# Reading a helical surface: nanobody substitutions against a DUF4240 domain protein

The target is a DUF4240 domain-containing protein from Bacillales. The binder, a nanobody, covers a surface built mostly from helices, with a few loop residues at its edge. That surface is mixed. V142, A117 and M121 offer greasy patches, E110, D113, R114 and D132 bring charge, and S137, S138, Q141 and Q145 form a polar stretch.

Target: METEVLYYKKFERKVLAIDYIEWASTMLQNGISTHYLNMLASLTEPLNIFEVEEYFNRAWYELNITGPSYDESAKHYVRYLLSQIVDDPRIAIENANEVYTIVRDHFFNEEHDRWYAISEMIDDFLYGDNRDNINRSSLNQVIVQVSKQHLKTK

Starting nanobody: QVQLAETGGGLVQPGGARTLSCAASESLDNVLIIGWYRQAPGKPRELVAEIFMNRVLAYGDSLKGRFTISRDNAANTVNLQMNNLAPEDTALYYCNALYWIDDIGEEYWGQGTQVTVSS

Predicted starting complex, target first:
Amino acid sequence: METEVLYYKKFERKVLAIDYIEWASTMLQNGISTHYLNMLASLTEPLNIFEVEEYFNRAWYELNITGPSYDESAKHYVRYLLSQIVDDPRIAIENANEVYTIVRDHFFNEEHDRWYAISEMIDDFLYGDNRDNINRSSLNQVIVQVSKQHLKTK
Amino acid sequence: QVQLAETGGGLVQPGGARTLSCAASESLDNVLIIGWYRQAPGKPRELVAEIFMNRVLAYGDSLKGRFTISRDNAANTVNLQMNNLAPEDTALYYCNALYWIDDIGEEYWGQGTQVTVSS
Repeated sequence: METEVLYYKKFERKVLAIDYIEWASTMLQNGISTHYLNMLASLTEPLNIFEVEEYFNRAWYELNITGPSYDESAKHYVRYLLSQIVDDPRIAIENANEVYTIVRDHFFNEEHDRWYAISEMIDDFLYGDNRDNINRSSLNQVIVQVSKQHLKTK
Repeated sequence: QVQLAETGGGLVQPGGARTLSCAASESLDNVLIIGWYRQAPGKPRELVAEIFMNRVLAYGDSLKGRFTISRDNAANTVNLQMNNLAPEDTALYYCNALYWIDDIGEEYWGQGTQVTVSS
């Protein structure tokens, strides 16, 4: 779990104890090692969120890095969800719904308009009259294409 | 193989108007997404406008209100009406389409048409 993804979950108050451990493991895999990163990555169930967050705070202090902003975290988390869609189109609708909830609050560009339109197509397909006369496979492919185009920006 | 052919480019005075046309060699009934991108010298390619079937998905941020995309199924074309053109709109304009035929999605690009807005 990348730092920006972890921080998005923290900003949303949805972070779990295991998320910190997965973050620490990713940092170690990327060649970044500290005393508290190693301790955090070694914690096992049952997890205590207060202990885990204490180890996270100490590891963070050792790293001496600037944390991402809420907007930066949201943008990285969107890209994370989009990469999953491209890798496995079967989750396109589920992930696209989550993408739109983030884009609605953090984006004010053509990506907002694009994902709003996608969200409306999904709702019409699942719960409406299917006015576009689309099936799940072709809807998934639309979502994959839009995801690929978004990932090419920035 | 689908071929996309752009027409309508050229020199335009500031404040002028242009209509670009993208002619598709295969029926637009098999298109999921079709639209226009542009690339100015030294800049990344950017979205201009795109349609899902007859529903506009998006316009580029700086282009809202000046550009209109429409689809002509009888002519098998997608048109971009550009109004109040400025030097910043000078770019190579590309047609792009995602076709869905027999459960296979394939993306196609045109060769592009140059629009140049004199200063």

Numbering runs straight along each chain. In the starting design, binder residues L32 and I33 sit against V142, while E50 forms a salt bridge with R114 and R55 forms one with D132. W100 lies over S137, S138 and Q141. Structures and outcomes alike are computed, not measured, and any of them could be mistaken.

## Y to L at position 59

Y59 is in the binder's CDR2, at the edge of the interface, where it only brushes the target's E110. The substitution replaces an aromatic, polar-tipped side chain with a smaller greasy one.

Predicted affinity is about the same, so the starting design remains the current lead. L59 makes no steady contact, and neighboring L47 and D61 lose their contacts with E110 and N109. Those losses would suggest a weaker interface, so the contacts don't explain the level result.

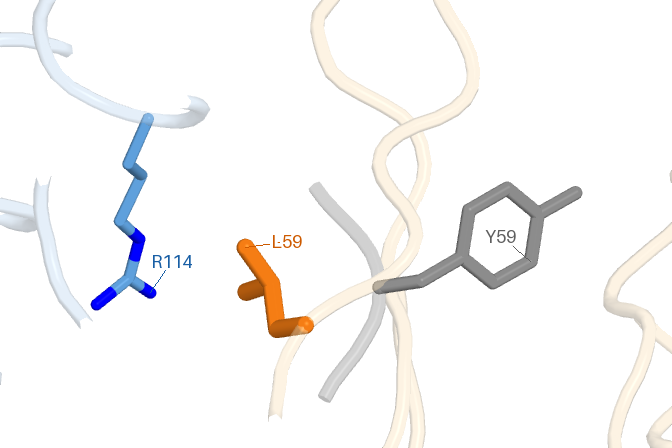
Y59L in close-up, with the old side chain in gray, the new one in orange and the target's R114 in blue. Dashes in these pictures mark polar contacts in a single prediction; the text follows the consensus of the predictions, so the two can differ.

## I to E at position 33, with R to K at position 55

I33, in CDR1, rests against V142 and Q145. R55, in CDR2, touches M121 and pairs with D132, though it also sits near the like-charged R131. The design puts an acid at 33 and keeps a positive charge at 55.

Predicted binding is sharply reduced, and the current lead stands. The model gives no reliable placement for either new side chain. A charged E33 probably suits the greasy side of V142 poorly, but the two substitutions came together and their shares can't be separated.

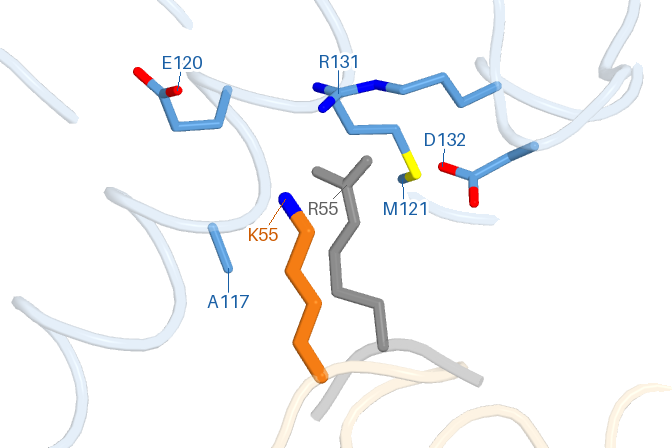
The R55K substitution, drawn with target residues A117, E120, M121, R131 and D132.

## E to R at position 50

E50 sits in CDR2 and forms a salt bridge with the target's R114. The substitution reverses its charge.

The modelled interaction gets far weaker, and E50 stays in the lead. No trustworthy pose emerges for R50, so its contacts are unknown. The likely reason is simple: an attraction between opposite charges gives way to two positive charges facing each other.

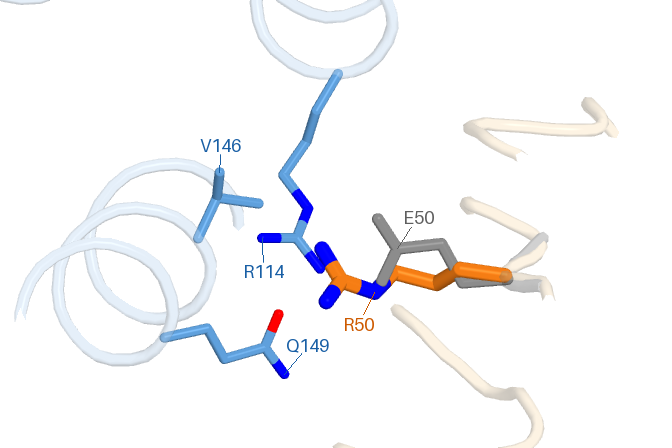
E50R laid onto the earlier design's pose, near target residues R114, V146 and Q149.

## A to S at position 58, with W to F at position 100

A58, in CDR2, brushes E110, D113 and R114. W100, in CDR3, lies over S137, S138 and Q141. This design adds a small hydroxyl at 58 and trims the large ring system at 100.

Computed binding goes up, and the design becomes the current lead, carrying both S58 and F100. F100 keeps all three of W100's contacts, while S58 only grazes D113. Nearby, M53 now reaches D132 and I134, and L57 reaches A117. A smaller aromatic ring may simply sit more easily here, but the gain can't be assigned to either substitution alone.

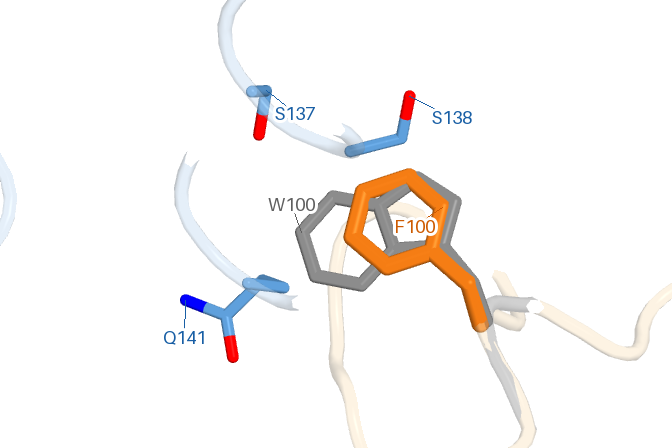
W100F over the target's S137, S138 and Q141.

## G to W at position 105

G105 is in CDR3 and has no side chain; it passes close to Q141. The substitution puts the largest natural side chain there.

Predicted affinity falls, and G105 is kept. W105 does gain a contact with Q145, but F100 loses its hold on S137, S138 and Q141. The new bulk probably pushes the loop out of a favorable arrangement, costing more than it brings.

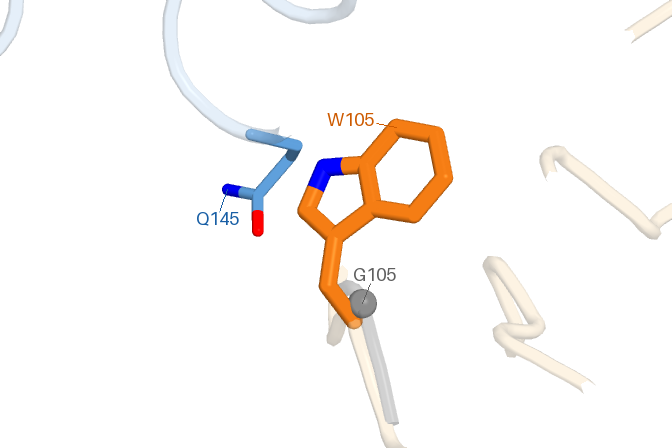
G105W beside the target's Q145, with the old binder laid onto the new pose.

## L to Y at position 32

L32, in CDR1, nestles against S138 and V142. Tyrosine is larger, aromatic and carries a hydroxyl.

Predicted binding is much reduced, so L32 remains. Y32 still meets V142 but loses S138. The disturbance spreads: I33 lets go of V142 and Q145, and F100 of S137. The larger ring likely fits this spot less well than leucine.

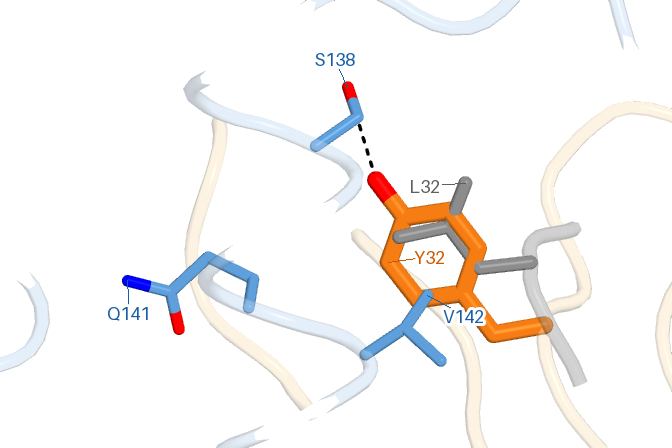
L32Y among target residues S138, Q141 and V142.

## L to P at position 98

L98 lies in CDR3, against Q145. Proline is more compact, and its ring restricts the backbone.

Computed binding goes down, leaving the current lead in place. P98 merely skims Q145 and Q149, L32 loses S138, and M53 loses D132 and I134. Proline's rigidity may disturb the loop as well as shorten its reach.

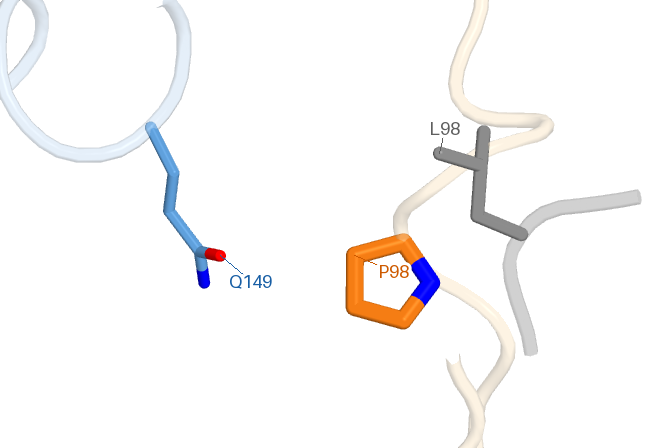
L98P near the target's Q149, with the old binder laid onto the new pose.

## I to V at position 33, with E to Y at position 50

I33 again contacts V142 and Q145, and E50 again pairs with R114. Valine is a slightly shorter greasy residue; tyrosine is aromatic and uncharged.

The modelled interaction becomes far weaker, and both original residues stay. Neither replacement has a dependable pose. Y50 cannot supply the negative charge that pairs with R114, a plausible cause of the drop, though this design doesn't isolate it from the change at 33.

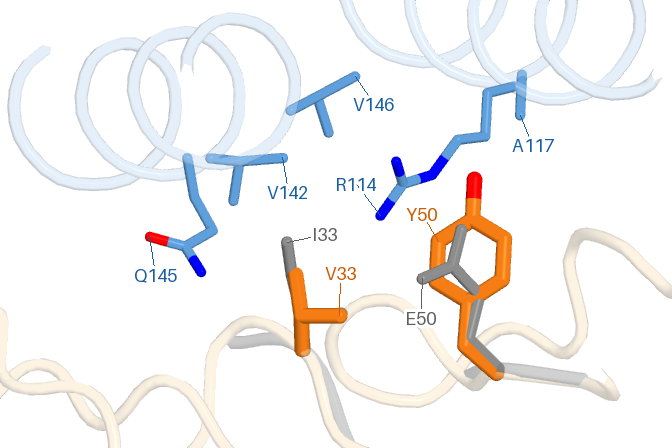
I33V and E50Y laid onto the earlier design's pose, with target residues R114, A117, V142, Q145 and V146.

## L to W at position 32, with R to L at position 55

L32 touches S138 and V142, and R55 holds its salt bridge with D132 while touching M121. The design enlarges the first side chain and removes the charge from the second.

Predicted affinity drops steeply, and the lead is unchanged. W32 actually gains I134 while keeping S138 and V142, but I33 loses both of its contacts. L55 moves to A117. Losing the charge pair with D132 is a likely cost, yet the bulk at 32 may matter too.

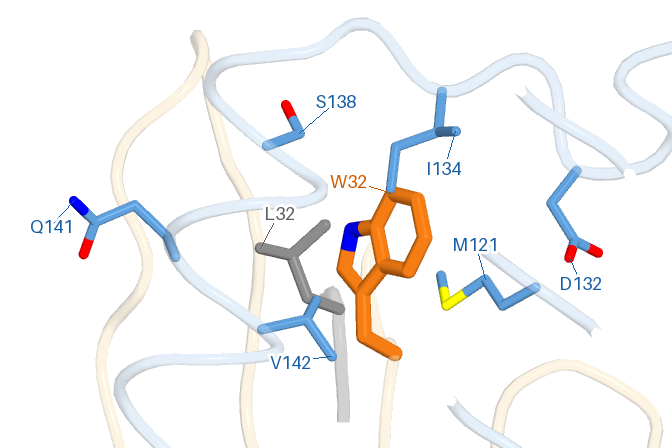
L32W with target residues M121, D132, I134, S138, Q141 and V142.

## Y to R at position 59, with G to L at position 105

In the current lead, Y59 rests on E110 and R114, while G105 brushes Q141. The design places a long positive side chain at 59 and a greasy one at 105.

Predicted binding is reduced, so neither substitution is carried forward. R59 only grazes N109 and E110, and L105 only grazes Q141 and Q145. Meanwhile L32 loses S138 and I33 loses V142 and Q145. The contacts don't show which substitution is responsible.

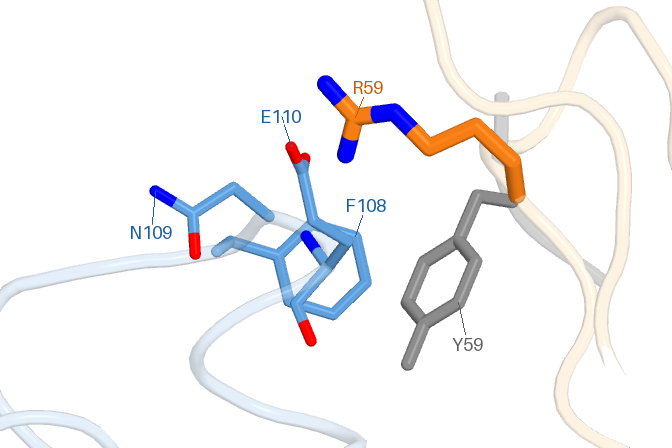
Y59R near target residues F108, N109 and E110, with the old binder laid onto the new pose.

## S to R at position 58

S58 grazes D113. Arginine offers length and a positive charge near that acid.

Computed binding is essentially unchanged, and S58 is retained. R58 still only grazes D113, so the opposite charges produce no firm contact. The whole binder shifts: M53 gains M121, R55 gains A117 and F100 gains Q145, while L32 loses S138 and I33 loses V142 and Q145. These gains and losses may roughly cancel.

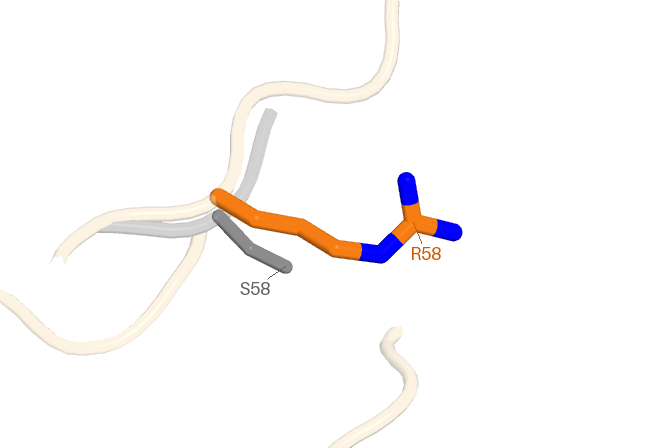
S58R with the old binder laid onto the new pose; no target residue is close enough to be drawn.

## L to F at position 98

L98 contacts Q145 from CDR3. Phenylalanine keeps the greasy character but adds a broad, flat ring.

Predicted affinity rises, and F98 joins the current lead. The new side chain covers Q141 as well as Q145, and M53 gains M121 and V142. I33 loses V142 and E107 loses a contact with Q145, so the gain isn't free. The ring's larger surface is the likely advantage.

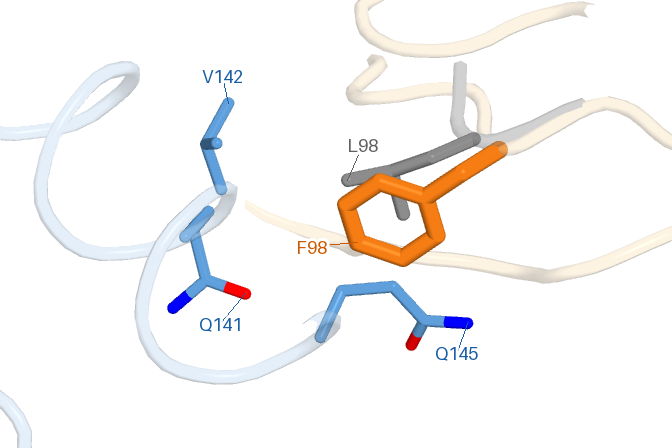
L98F against the target's Q141, V142 and Q145.

## L to F at position 32

L32 still sits against S138 and V142. Phenylalanine tests an aromatic ring there without tyrosine's hydroxyl.

Predicted binding is reduced, and leucine stays. F32 holds V142 but loses S138; I33 and M53 also lose contacts. Y37 gains a hydrogen bond to R114 and R55 a salt bridge with D124, but these don't make up the difference. As with tyrosine, the ring's size looks like the problem.

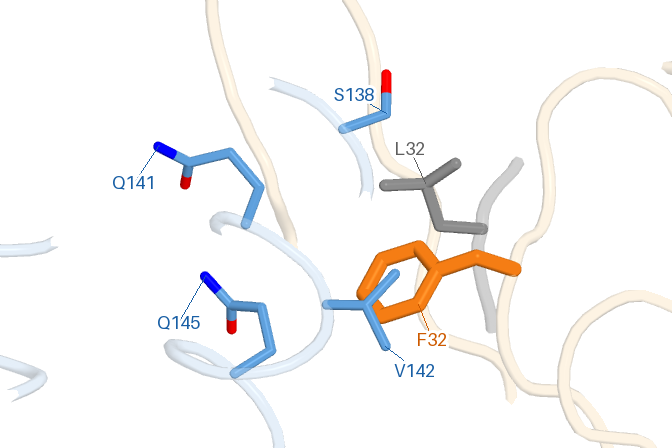
L32F with target residues S138, Q141, V142 and Q145.

## V to K at position 56

V56, in CDR2, has no steady target contact. Lysine is longer and positively charged.

The modelled interaction gets stronger, and K56 enters the current lead. It lies along Y116, A117 and E120. Its length probably lets it reach the helix, and its charge suits E120. Elsewhere, Y37 gains a hydrogen bond to R114 and L47 a contact with E110, while F52 and M53 give up V142.

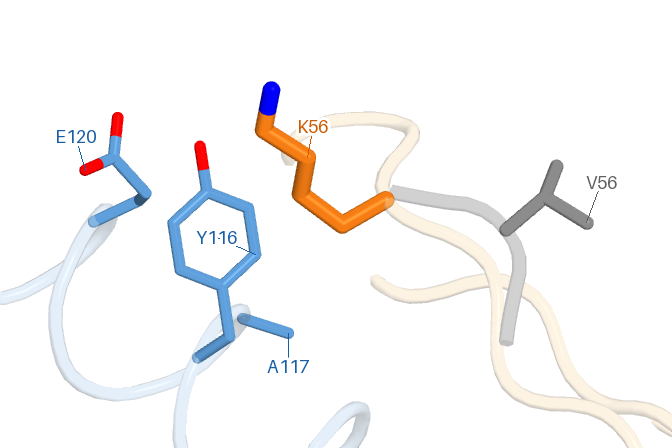
V56K beside the target's Y116, A117 and E120, with the old binder laid onto the new pose.

## N to D at position 54

N54, in CDR2, uses its side chain to hydrogen-bond to the backbone of A117, and it touches M121. Aspartate is similar in size but negatively charged.

Predicted affinity falls, so N54 is kept. D54 loses both contacts and ends up only near D132, another acid. K56 also loses Y116 and A117. The added negative charge is probably unwelcome here.

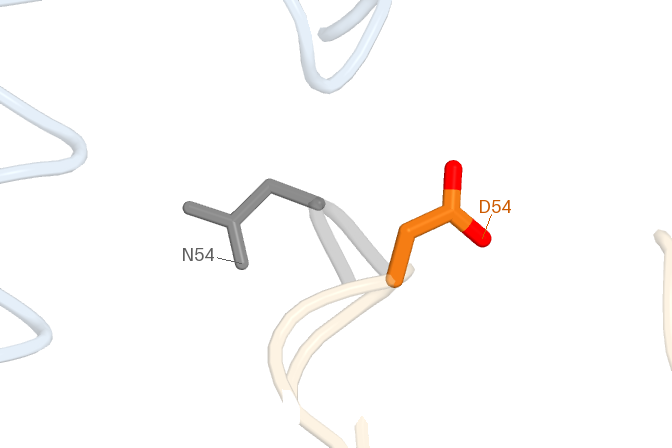
N54D with the old binder laid onto the new pose; no target residue is close enough to be drawn.

## S to T at position 58

In the current lead, the S58 side chain hydrogen-bonds to the backbone of E110 and rests on D113. Threonine keeps the hydroxyl and adds a methyl group.

Computed binding barely moves, and serine stays. T58 touches E110, D113 and R114, but the hydrogen bond no longer appears. Extra contact may offset that loss.

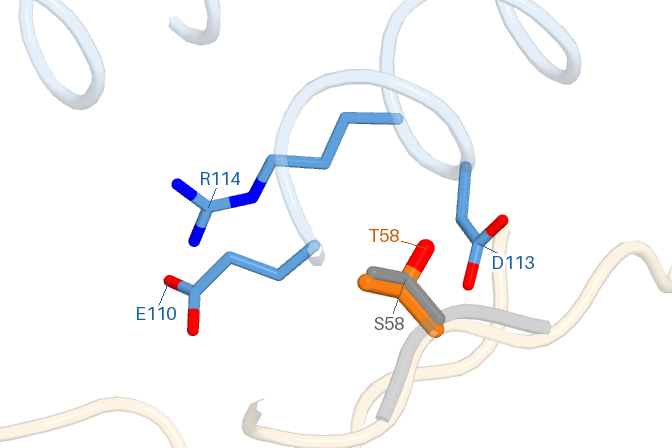
S58T near the target's E110, D113 and R114.

## The overall best design

The best design is the lead carrying S58, F100, F98 and K56. Its predicted affinity is far higher than the starting design's, and its modelled interface is confident.

Best design: QVQLAETGGGLVQPGGARTLSCAASESLDNVLIIGWYRQAPGKPRELVAEIFMNRKLSYGDSLKGRFTISRDNAANTVNLQMNNLAPEDTALYYCNAFYFIDDIGEEYWGQGTQVTVSS

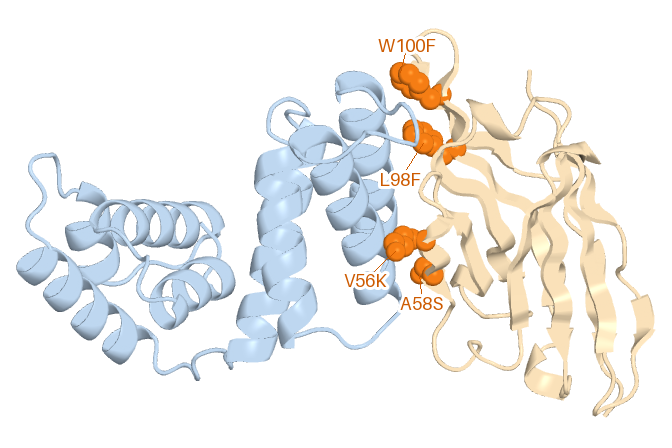
The whole complex, with the target in pale blue, the binder in pale orange and the side chains that differ from the start as orange spheres.

## What this target wants from a binder

The predictions favor a negative charge at position 50 to meet R114: reversing it alone is very costly. At 32 they favor leucine against V142 and S138, since phenylalanine and tyrosine both do worse. Tryptophan there also fails, though alongside a change at 55.

In CDR3, position 98 favors a broad greasy ring over Q141 and Q145, and proline is best avoided. Phenylalanine at 100 suits the polar stretch of S137, S138 and Q141, but its benefit over tryptophan is unproven because S58 arrived with it. Position 105 favors glycine: tryptophan hurts, and leucine appears only in a losing pair.

In CDR2, a long positive side chain at 56 suits Y116, A117 and E120, while 54 favors neutral asparagine over an acid. Keeping R55 opposite D132 and I33 near V142 looks prudent, though changes at both were tried only in combination. Position 58 is forgiving, with serine, threonine and arginine predicted to be nearly equal. Position 59 tolerates leucine, while arginine there remains unresolved.